A binder to this site on UPF0215 protein NEQ431, from Nanoarchaeum equitans, had to suit a surface that mixes charged side chains, hydrophobic groups and exposed loop backbone. All structures and binding outcomes here were computational predictions, not measurements.

Target sequence: MKKFARFIGIDDGYFVRNVHKKTKLIGAITKHTILDGVLSREITIDGDDVSEKIIDMIKNSNHYYQIRGIILYGITFAGFNIADVELIYKNLGLPIIIVMERPPKDIFYKAIEKYKPNGIELIKKAGPIYKTKTPFGYTYYQVYGIDKDTASNIINNLAIVSKIPEPARVAHMIARGVTKGDSSKPRAGGDSNPGPAG

Starting antibody Fv: VH: QVQLQESGPGLVKPSETLSLTCTVSGGSISDYYVHWVRQAPGKGLEWLGVIYYSGSTDYNTPFTSRLTISVDTSKNQFSLKLSSVTAADTAVYYCARDEYTVTYGSGYTYEGYFDYWGQGTLVTVSS VL: EIVLTQSPDFQSVTPKEKVTITCRASQSIGSYIHWYQQKPDQSPKLLIKYASESFSGIPSRFSGSGSGTDFTLTINSLEAEDAATYYCQQSNYWPYTFGQGTKLEIK

Modelled complex:
Amino acid sequence: MKKFARFIGIDDGYFVRNVHKKTKLIGAITKHTILDGVLSREITIDGDDVSEKIIDMIKNSNHYYQIRGIILYGITFAGFNIADVELIYKNLGLPIIIVMERPPKDIFYKAIEKYKPNGIELIKKAGPIYKTKTPFGYTYYQVYGIDKDTASNIINNLAIVSKIPEPARVAHMIARGVTKGDSSKPRAGGDSNPGPAG
Amino acid sequence: QVQLQESGPGLVKPSETLSLTCTVSGGSISDYYVHWVRQAPGKGLEWLGVIYYSGSTDYNTPFTSRLTISVDTSKNQFSLKLSSVTAADTAVYYCARDEYTVTYGSGYTYEGYFDYWGQGTLVTVSS
Amino acid sequence: EIVLTQSPDFQSVTPKEKVTITCRASQSIGSYIHWYQQKPDQSPKLLIKYASESFSGIPSRFSGSGSGTDFTLTINSLEAEDAATYYCQQSNYWPYTFGQGTKLEIK
């Protein structure tokens, strides 16, 4: 376990389907849990470009050779733009951890079959979903190019204010901030529990 | 505050089309999904279907041939049409909000629980 | 489709007692179950989401537990205003389905 390694968290921004054509893709680079850099690209809503944008964003950054792993906030971005973890790993040589607050519903798989059938193979490449207990609840994750126990340790080392590791949490906040103008509030109604630092 | 209000005729003749409107106030319809749920007198709740902002729909299996759910984004309105009705379609009809979530987990875009409901409207199918 | 079976169908209860309502799914639905309260001539009101997460503004006497196929709604100290019908609802599969309901009355 590398306690001071750099990780990049990846998430997309706010969008409205059939109104917006693109949204932001944000990479948040942390040294341990301290923000060290921010990268951005645009991706196509329901498109096929997220994997190439992740590769380009990381490979052309000043941080590439210092990053030790990629933390994806889910496998889908901007709707049904689905990350190809095999392609990303082949091009960057970096282990990938996909984090989720909850496992996908059956409804999600049915929607992919109906609206993005070519995405089924990409989802299969991400492998089984594991869970790990954090001080903030269970985090669900998938791995590529790294074993599940090492990934569990990384998640727990980086989850300091919520069950979502800081790189992905900060990427989410930045993505919403730049696309919706305010990262501070989810929608009205039932929210996920905040982390203990909140 | 977000509010949902069902409206439409309370009496519909057998074999005709039941037509209802759900009007949303206090928020943009692009921020959530509207479902239709009904409750026959003295019976439990039955999910009918959902419409996404895109206009795509998912319907409960028994209704796929009779049900049309649509959206008019310029009026913040959702509509339900149920054709070829019988006495079995007599119920209180609700529209209900499913909260929109863009970026969590596997990329699905709704929570799956109904945090706001309309007050409901009784539709009676009788000659 | 997923059948949700609640137990009991009906219960007459005394104030301040603990009440337990169960919901059993015909196959695993993870933690994708939600609980509603419905009083006569009113719309359902969300109590618990995702099996155990209390919705905003819901009294702490309401709690939920379970995962997979077996779920429980608990009212730890019943109040008179809790007389209502309670429904579980799953959201893991289309179509969404509801349990048949559990009616609570006050003695």

Numbering is sequential within each chain. Binder residues are marked VH or VL; unmarked residues are the target's. The parent is the best design so far.

## Round 1

VL G30D in CDR-L1 accompanied VL N92D and Y93S in CDR-L3. VL Gly30 had lacked stable contacts, VL Asn92 had touched Lys105 and hydrogen-bonded to the Asp106–Ile107 backbone, and VL Tyr93 had rested on Asp106.

With these substitutions, predicted affinity held steady, and the parent stayed. VL Asp30 met Pro103, and VL Ser93 hydrogen-bonded to Asp106. VL Asp92 preserved the backbone bonds, perhaps explaining the tolerance.

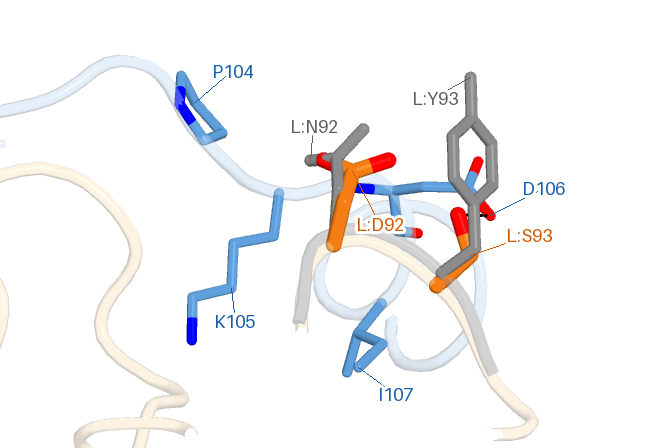
VL N92D and Y93S (old side chains gray, new orange) near target Asp106 and Ile107 (blue). Only one of the repeated predictions is pictured each time, with dashes for its possible hydrogen bonds; the discussion ignores those that don't recur across predictions.

## Round 2

VL N92D and Y93S returned with VH S106H in CDR-H3, where the serine's backbone had hydrogen-bonded to Thr76.

The bottom line was poorer predicted binding, so the parent remained. VH His106 bonded to Asp11 in a different pose, suggesting that its ring fitted the original arrangement poorly.

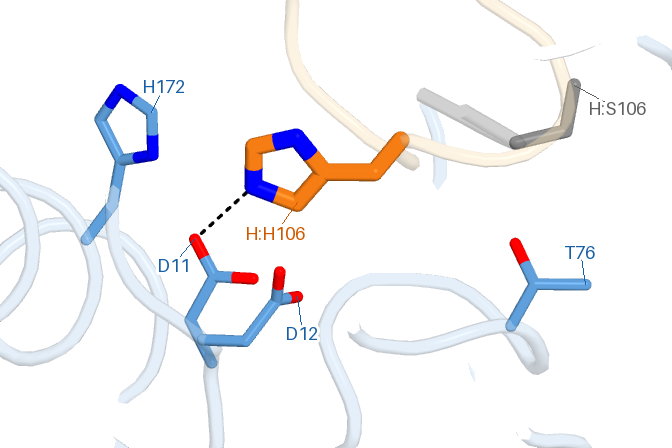
VH S106H near Asp11 and Thr76, with the parent overlaid on the new pose.

## Round 3

VH S30E, S54E and V102T altered CDR-H1, H2 and H3. The old residues had, respectively, touched Val16, formed a backbone hydrogen bond to Asn18, and grazed Tyr14 and Arg187.

The mutant was classed as neutral in predicted affinity and set aside. VH Glu30 added Val19 and VH Thr102 met Phe15, but losses, including the Asn18 bond, may have offset this.

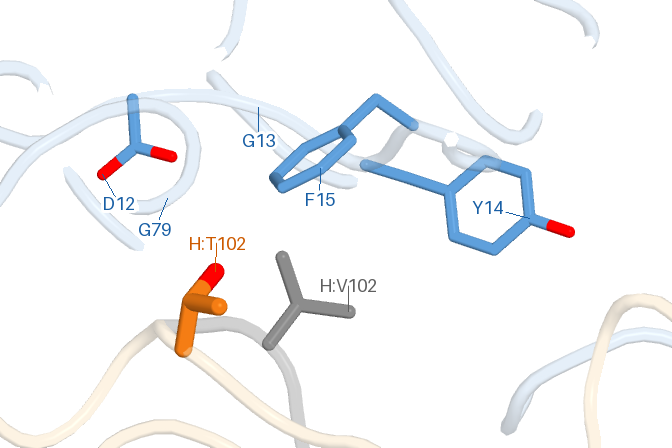
VH V102T near Tyr14 and Phe15.

## Round 4

VL N92D and Y93S were combined with VH Y100H, V102K and Y108F in CDR-H3. The VH Tyr100 backbone had bonded to Arg187, while VH Tyr108 had brushed Phe108.

With these five substitutions, predicted affinity rose, giving a new parent. VH His100 had no stable partner, VH Phe108 met Arg17, and VH Lys102 formed salt bridges with Asp11 and Asp12. Charge pairing plausibly helped, although no substitution was isolated.

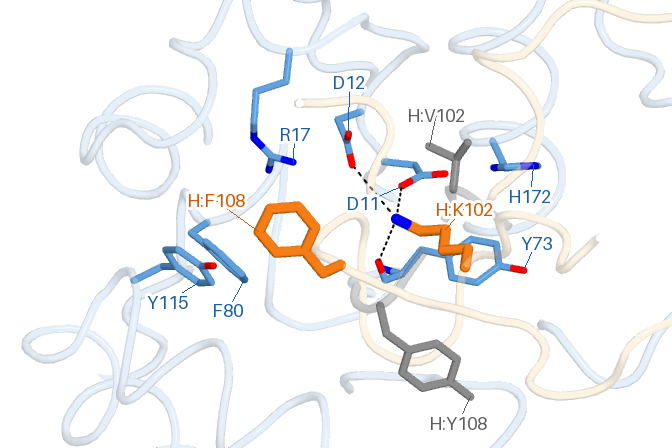
VH V102K and Y108F near Asp11, Asp12 and Arg17, with the previous parent overlaid on the new pose.

## Round 5

VH K102W alone replaced the lysine that had bridged those aspartates and touched Tyr73.

The result was far poorer predicted binding, and lysine was kept. Tryptophan lay against Tyr14, Arg176 and Lys180, while VH Tyr104 lost Ile75, Thr76 and Met100. The bulky, uncharged ring probably displaced the loop.

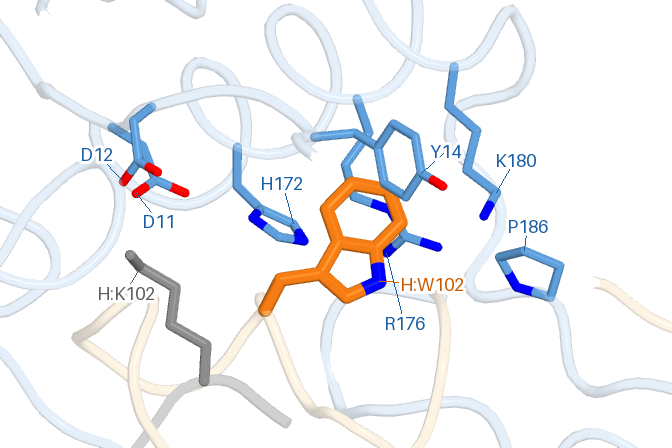
VH K102W near Asp11, Asp12, Tyr14 and Arg176.

## Round 6

VL G30D, at a position without stable contacts, was paired with the reversion VL D92N, where aspartate had bonded to the Asp106–Ile107 backbone.

This mutant was predicted to be affinity-neutral and was not retained. VL Asp30 grazed Pro103, and VL Asn92 kept the bonds, apparently needing no charge. VH Lys102 lost both salt bridges, suggesting that they were dispensable.

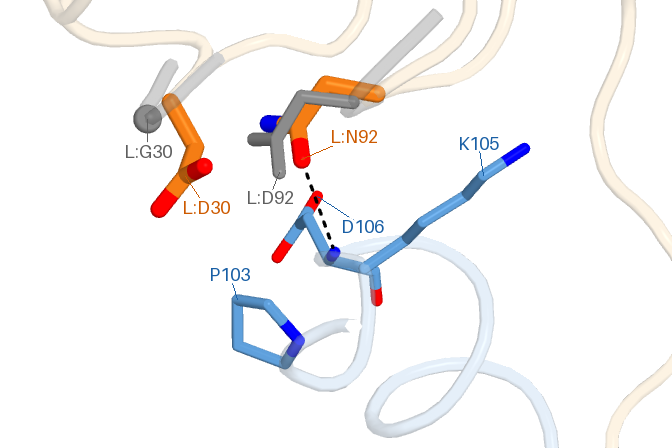
VL G30D and D92N near Pro103 and Asp106.

## Round 7

VL D92N was retried with VH T103E and F108W in CDR-H3, where threonine had touched Arg102 and phenylalanine Arg17.

With these substitutions, predicted affinity rose slightly, and all were carried forward. VH Trp108 only brushed Phe80 and Tyr115. VH Glu103 engaged both the charge and the backbone of Lys105, a plausible source of the gain.

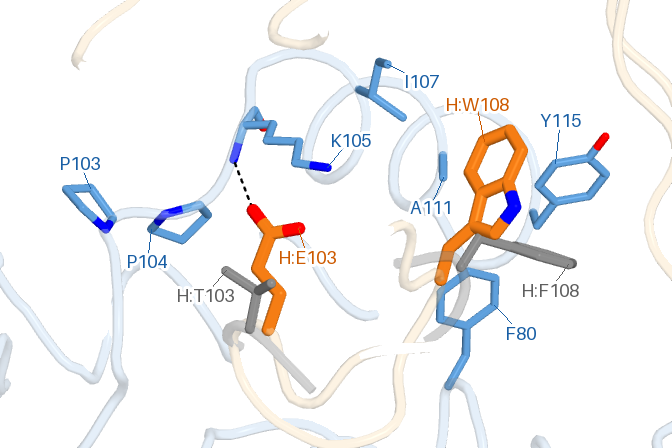
VH T103E and F108W near Lys105, Phe80 and Tyr115.

## Round 8

VH G105H and D115Q in CDR-H3 accompanied VL N92H. The glycine had grazed Tyr73, Gly74 and Thr76, the aspartate had touched Ala188, and the asparagine had held the Asp106–Ile107 backbone.

Overall, predicted binding was poorer, and the parent stayed. VH His105 hydrogen-bonded to the glycine's neighbours, but VH Gln115 disengaged and VL His92 lost one bond to Asp106. Accommodating the rings may have cost contacts elsewhere.

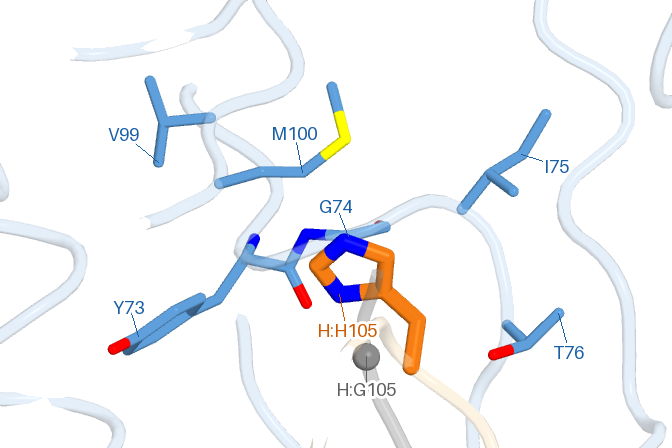
VH G105H near Tyr73, Gly74 and Thr76.

## Round 9

VH Y116I (CDR-H3) and VL Y50D (CDR-L2) replaced tyrosines that had contacted the target's C-terminal tail and Arg102, respectively.

The predicted classification was affinity-neutral, leaving the parent in place. VH Ile116 released the tail, while VL Asp50 formed a possibly compensating salt bridge with Arg102.

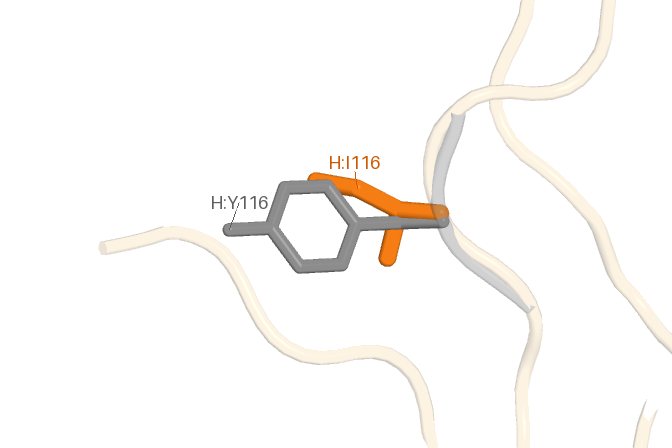
VH Y116I, with the parent overlaid on the new pose.

## Round 10

VH I29F in CDR-H1 joined VH H100E, T109I and Y110F in CDR-H3. The isoleucine and threonine had lacked stable contacts, the histidine had grazed Lys185, and the tyrosine had contacted Lys105 and Ile107.

With this set, predicted affinity rose slightly, establishing a new parent. VH Phe29 stayed unengaged, VH Glu100 brushed Arg17, and VH Phe110 kept a backbone bond to Lys105. VH Ile109 settled against Phe80 and Phe108, so hydrophobic burial may have contributed.

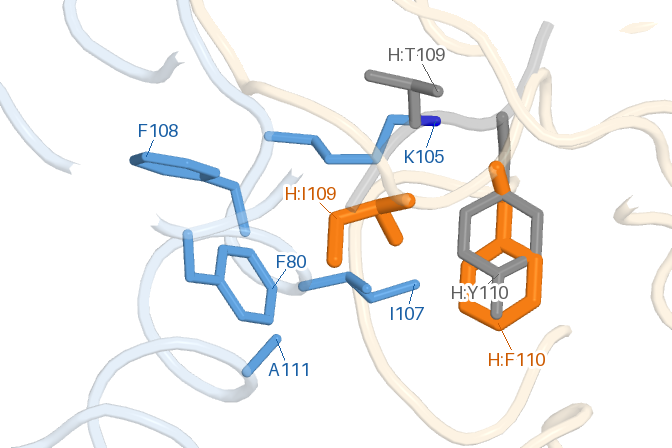
VH T109I and Y110F near Phe80, Lys105 and Phe108.

## Round 11

VH F29I (CDR-H1) and T101Y (CDR-H3) changed two residues without persistent target contacts.

The net result was poorer predicted binding, and neither was kept. VH Tyr101 reached Ser192 and Gly198 in the tail. The accompanying shift cost VL contacts with Arg102 and Asp106, possibly a poor exchange.

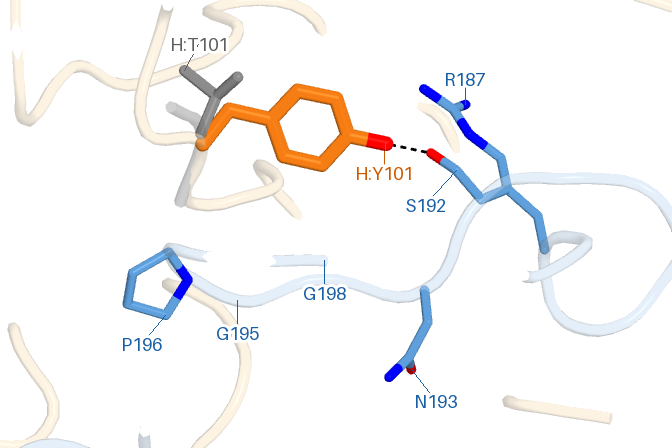
VH T101Y near Ser192 and Gly198.

## Round 12

VH V50Y and S56D altered CDR-H2, where valine had lacked a stable partner and serine had touched Tyr115.

The mutant was predicted to be affinity-enhancing and became the parent. VH Tyr50 only skimmed Lys114 and Tyr115, whereas VH Asp56 formed a salt bridge and a hydrogen bond with them, making its carboxylate the likelier contributor.

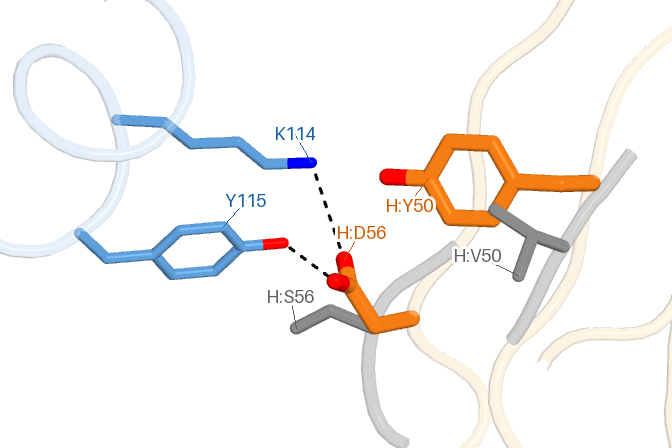
VH V50Y and S56D near Lys114 and Tyr115.

## Round 13

VH W108I removed a CDR-H3 indole that by now lay against Arg17, Gly79, Phe80 and Tyr115 and hydrogen-bonded to Asp46.

With this single substitution, predicted affinity fell, so tryptophan stayed. Isoleucine reached only Phe15, and VH Asp56 lost its polar bonds. Hydrophobicity alone apparently could not replace a broad ring with a hydrogen-bond donor.

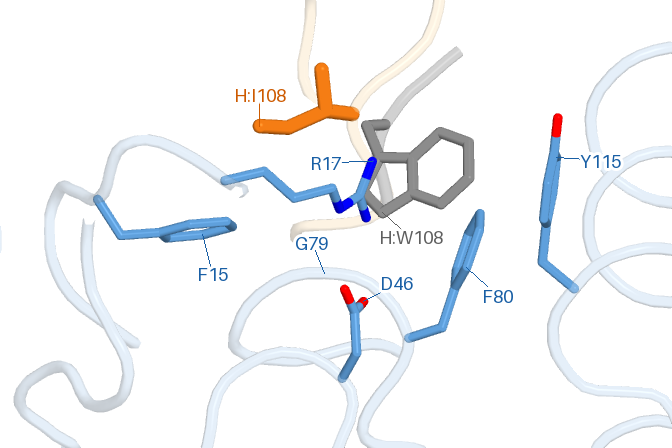
VH W108I near Phe15, Arg17, Asp46 and Phe80.

## Round 14

VH D56F (CDR-H2) and K102G (CDR-H3) removed the aspartate holding Lys114 and Tyr115 and the lysine then resting on Phe15.

The bottom line was weaker predicted binding, and the parent stood. VH Phe56 and VH Gly102 merely grazed Arg17 and Arg187, respectively. Lost charge pairing, greater loop flexibility or both could have been responsible.

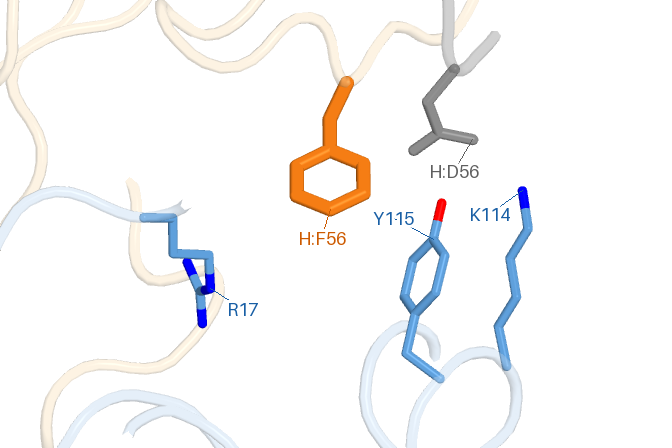
VH D56F near Arg17, Lys114 and Tyr115.

## Round 15

VH F29I, at the unengaged CDR-H1 position, accompanied VH Y53W in CDR-H2, where tyrosine had brushed Arg17 and Asn18.

The mutant was classed as neutral in predicted affinity and not adopted. VH Trp53 leaned on Asn18, probably too peripheral a contact to matter.

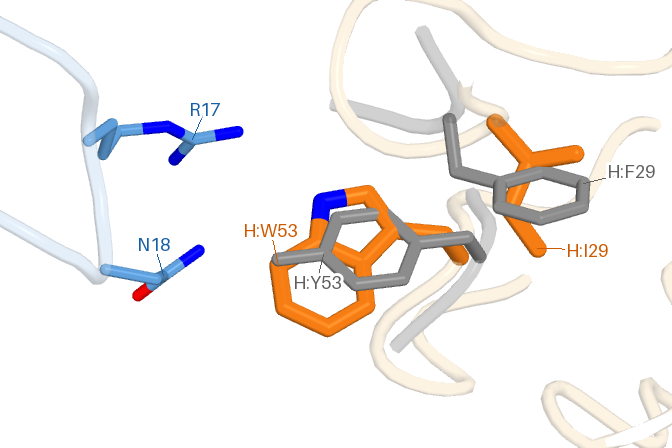
VH F29I and Y53W, shown with Arg17 and Asn18.

## What the predictions favored

Round 12 gave the best design, with a confidently modelled interface and far better predicted binding than the start. It carried VH I29F, V50Y, S56D, Y100E, V102K, T103E, Y108W, T109I and Y110F, plus VL Y93S.

Final sequence: VH: QVQLQESGPGLVKPSETLSLTCTVSGGSFSDYYVHWVRQAPGKGLEWLGYIYYSGDTDYNTPFTSRLTISVDTSKNQFSLKLSSVTAADTAVYYCARDEETKEYGSGWIFEGYFDYWGQGTLVTVSS VL: EIVLTQSPDFQSVTPKEKVTITCRASQSIGSYIHWYQQKPDQSPKLLIKYASESFSGIPSRFSGSGSGTDFTLTINSLEAEDAATYYCQQSNSWPYTFGQGTKLEIK

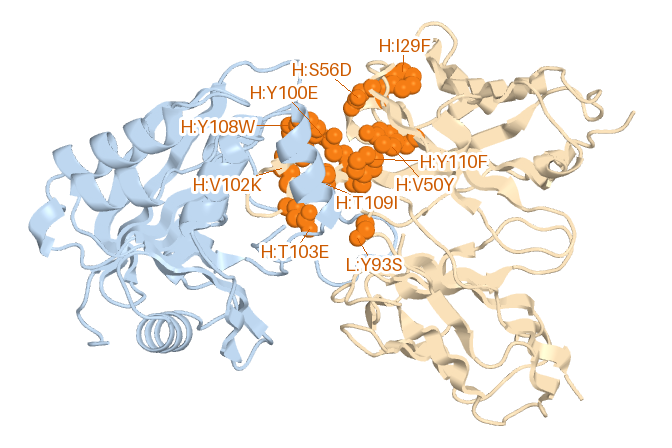
The final complex, with the target pale blue, the binder pale orange and substituted side chains as orange spheres.

The predictions favored carboxylates facing the target's basic residues: VH Asp56 at Lys114, VH Glu100 at Arg17, VH Glu103 at Lys105 and VL Glu53 at Arg102. Large side chains supplied packing, with VH Tyr104 against Ile75 and Met100, VH Trp108 against Phe80 and Tyr115, and VH Ile109 and VL Trp94 against Ile107. Backbone bonds from VH Ser106 and VL Asn92 secured Thr76 and Asp106–Ile107, respectively.

Single substitutions supported only lysine over tryptophan at VH 102 and tryptophan over isoleucine at VH 108. Combined substitutions argued more tentatively for keeping VH 105 and 106 small, retaining the acid at VH 56, and avoiding tyrosine at VH 101 and glycine at VH 102.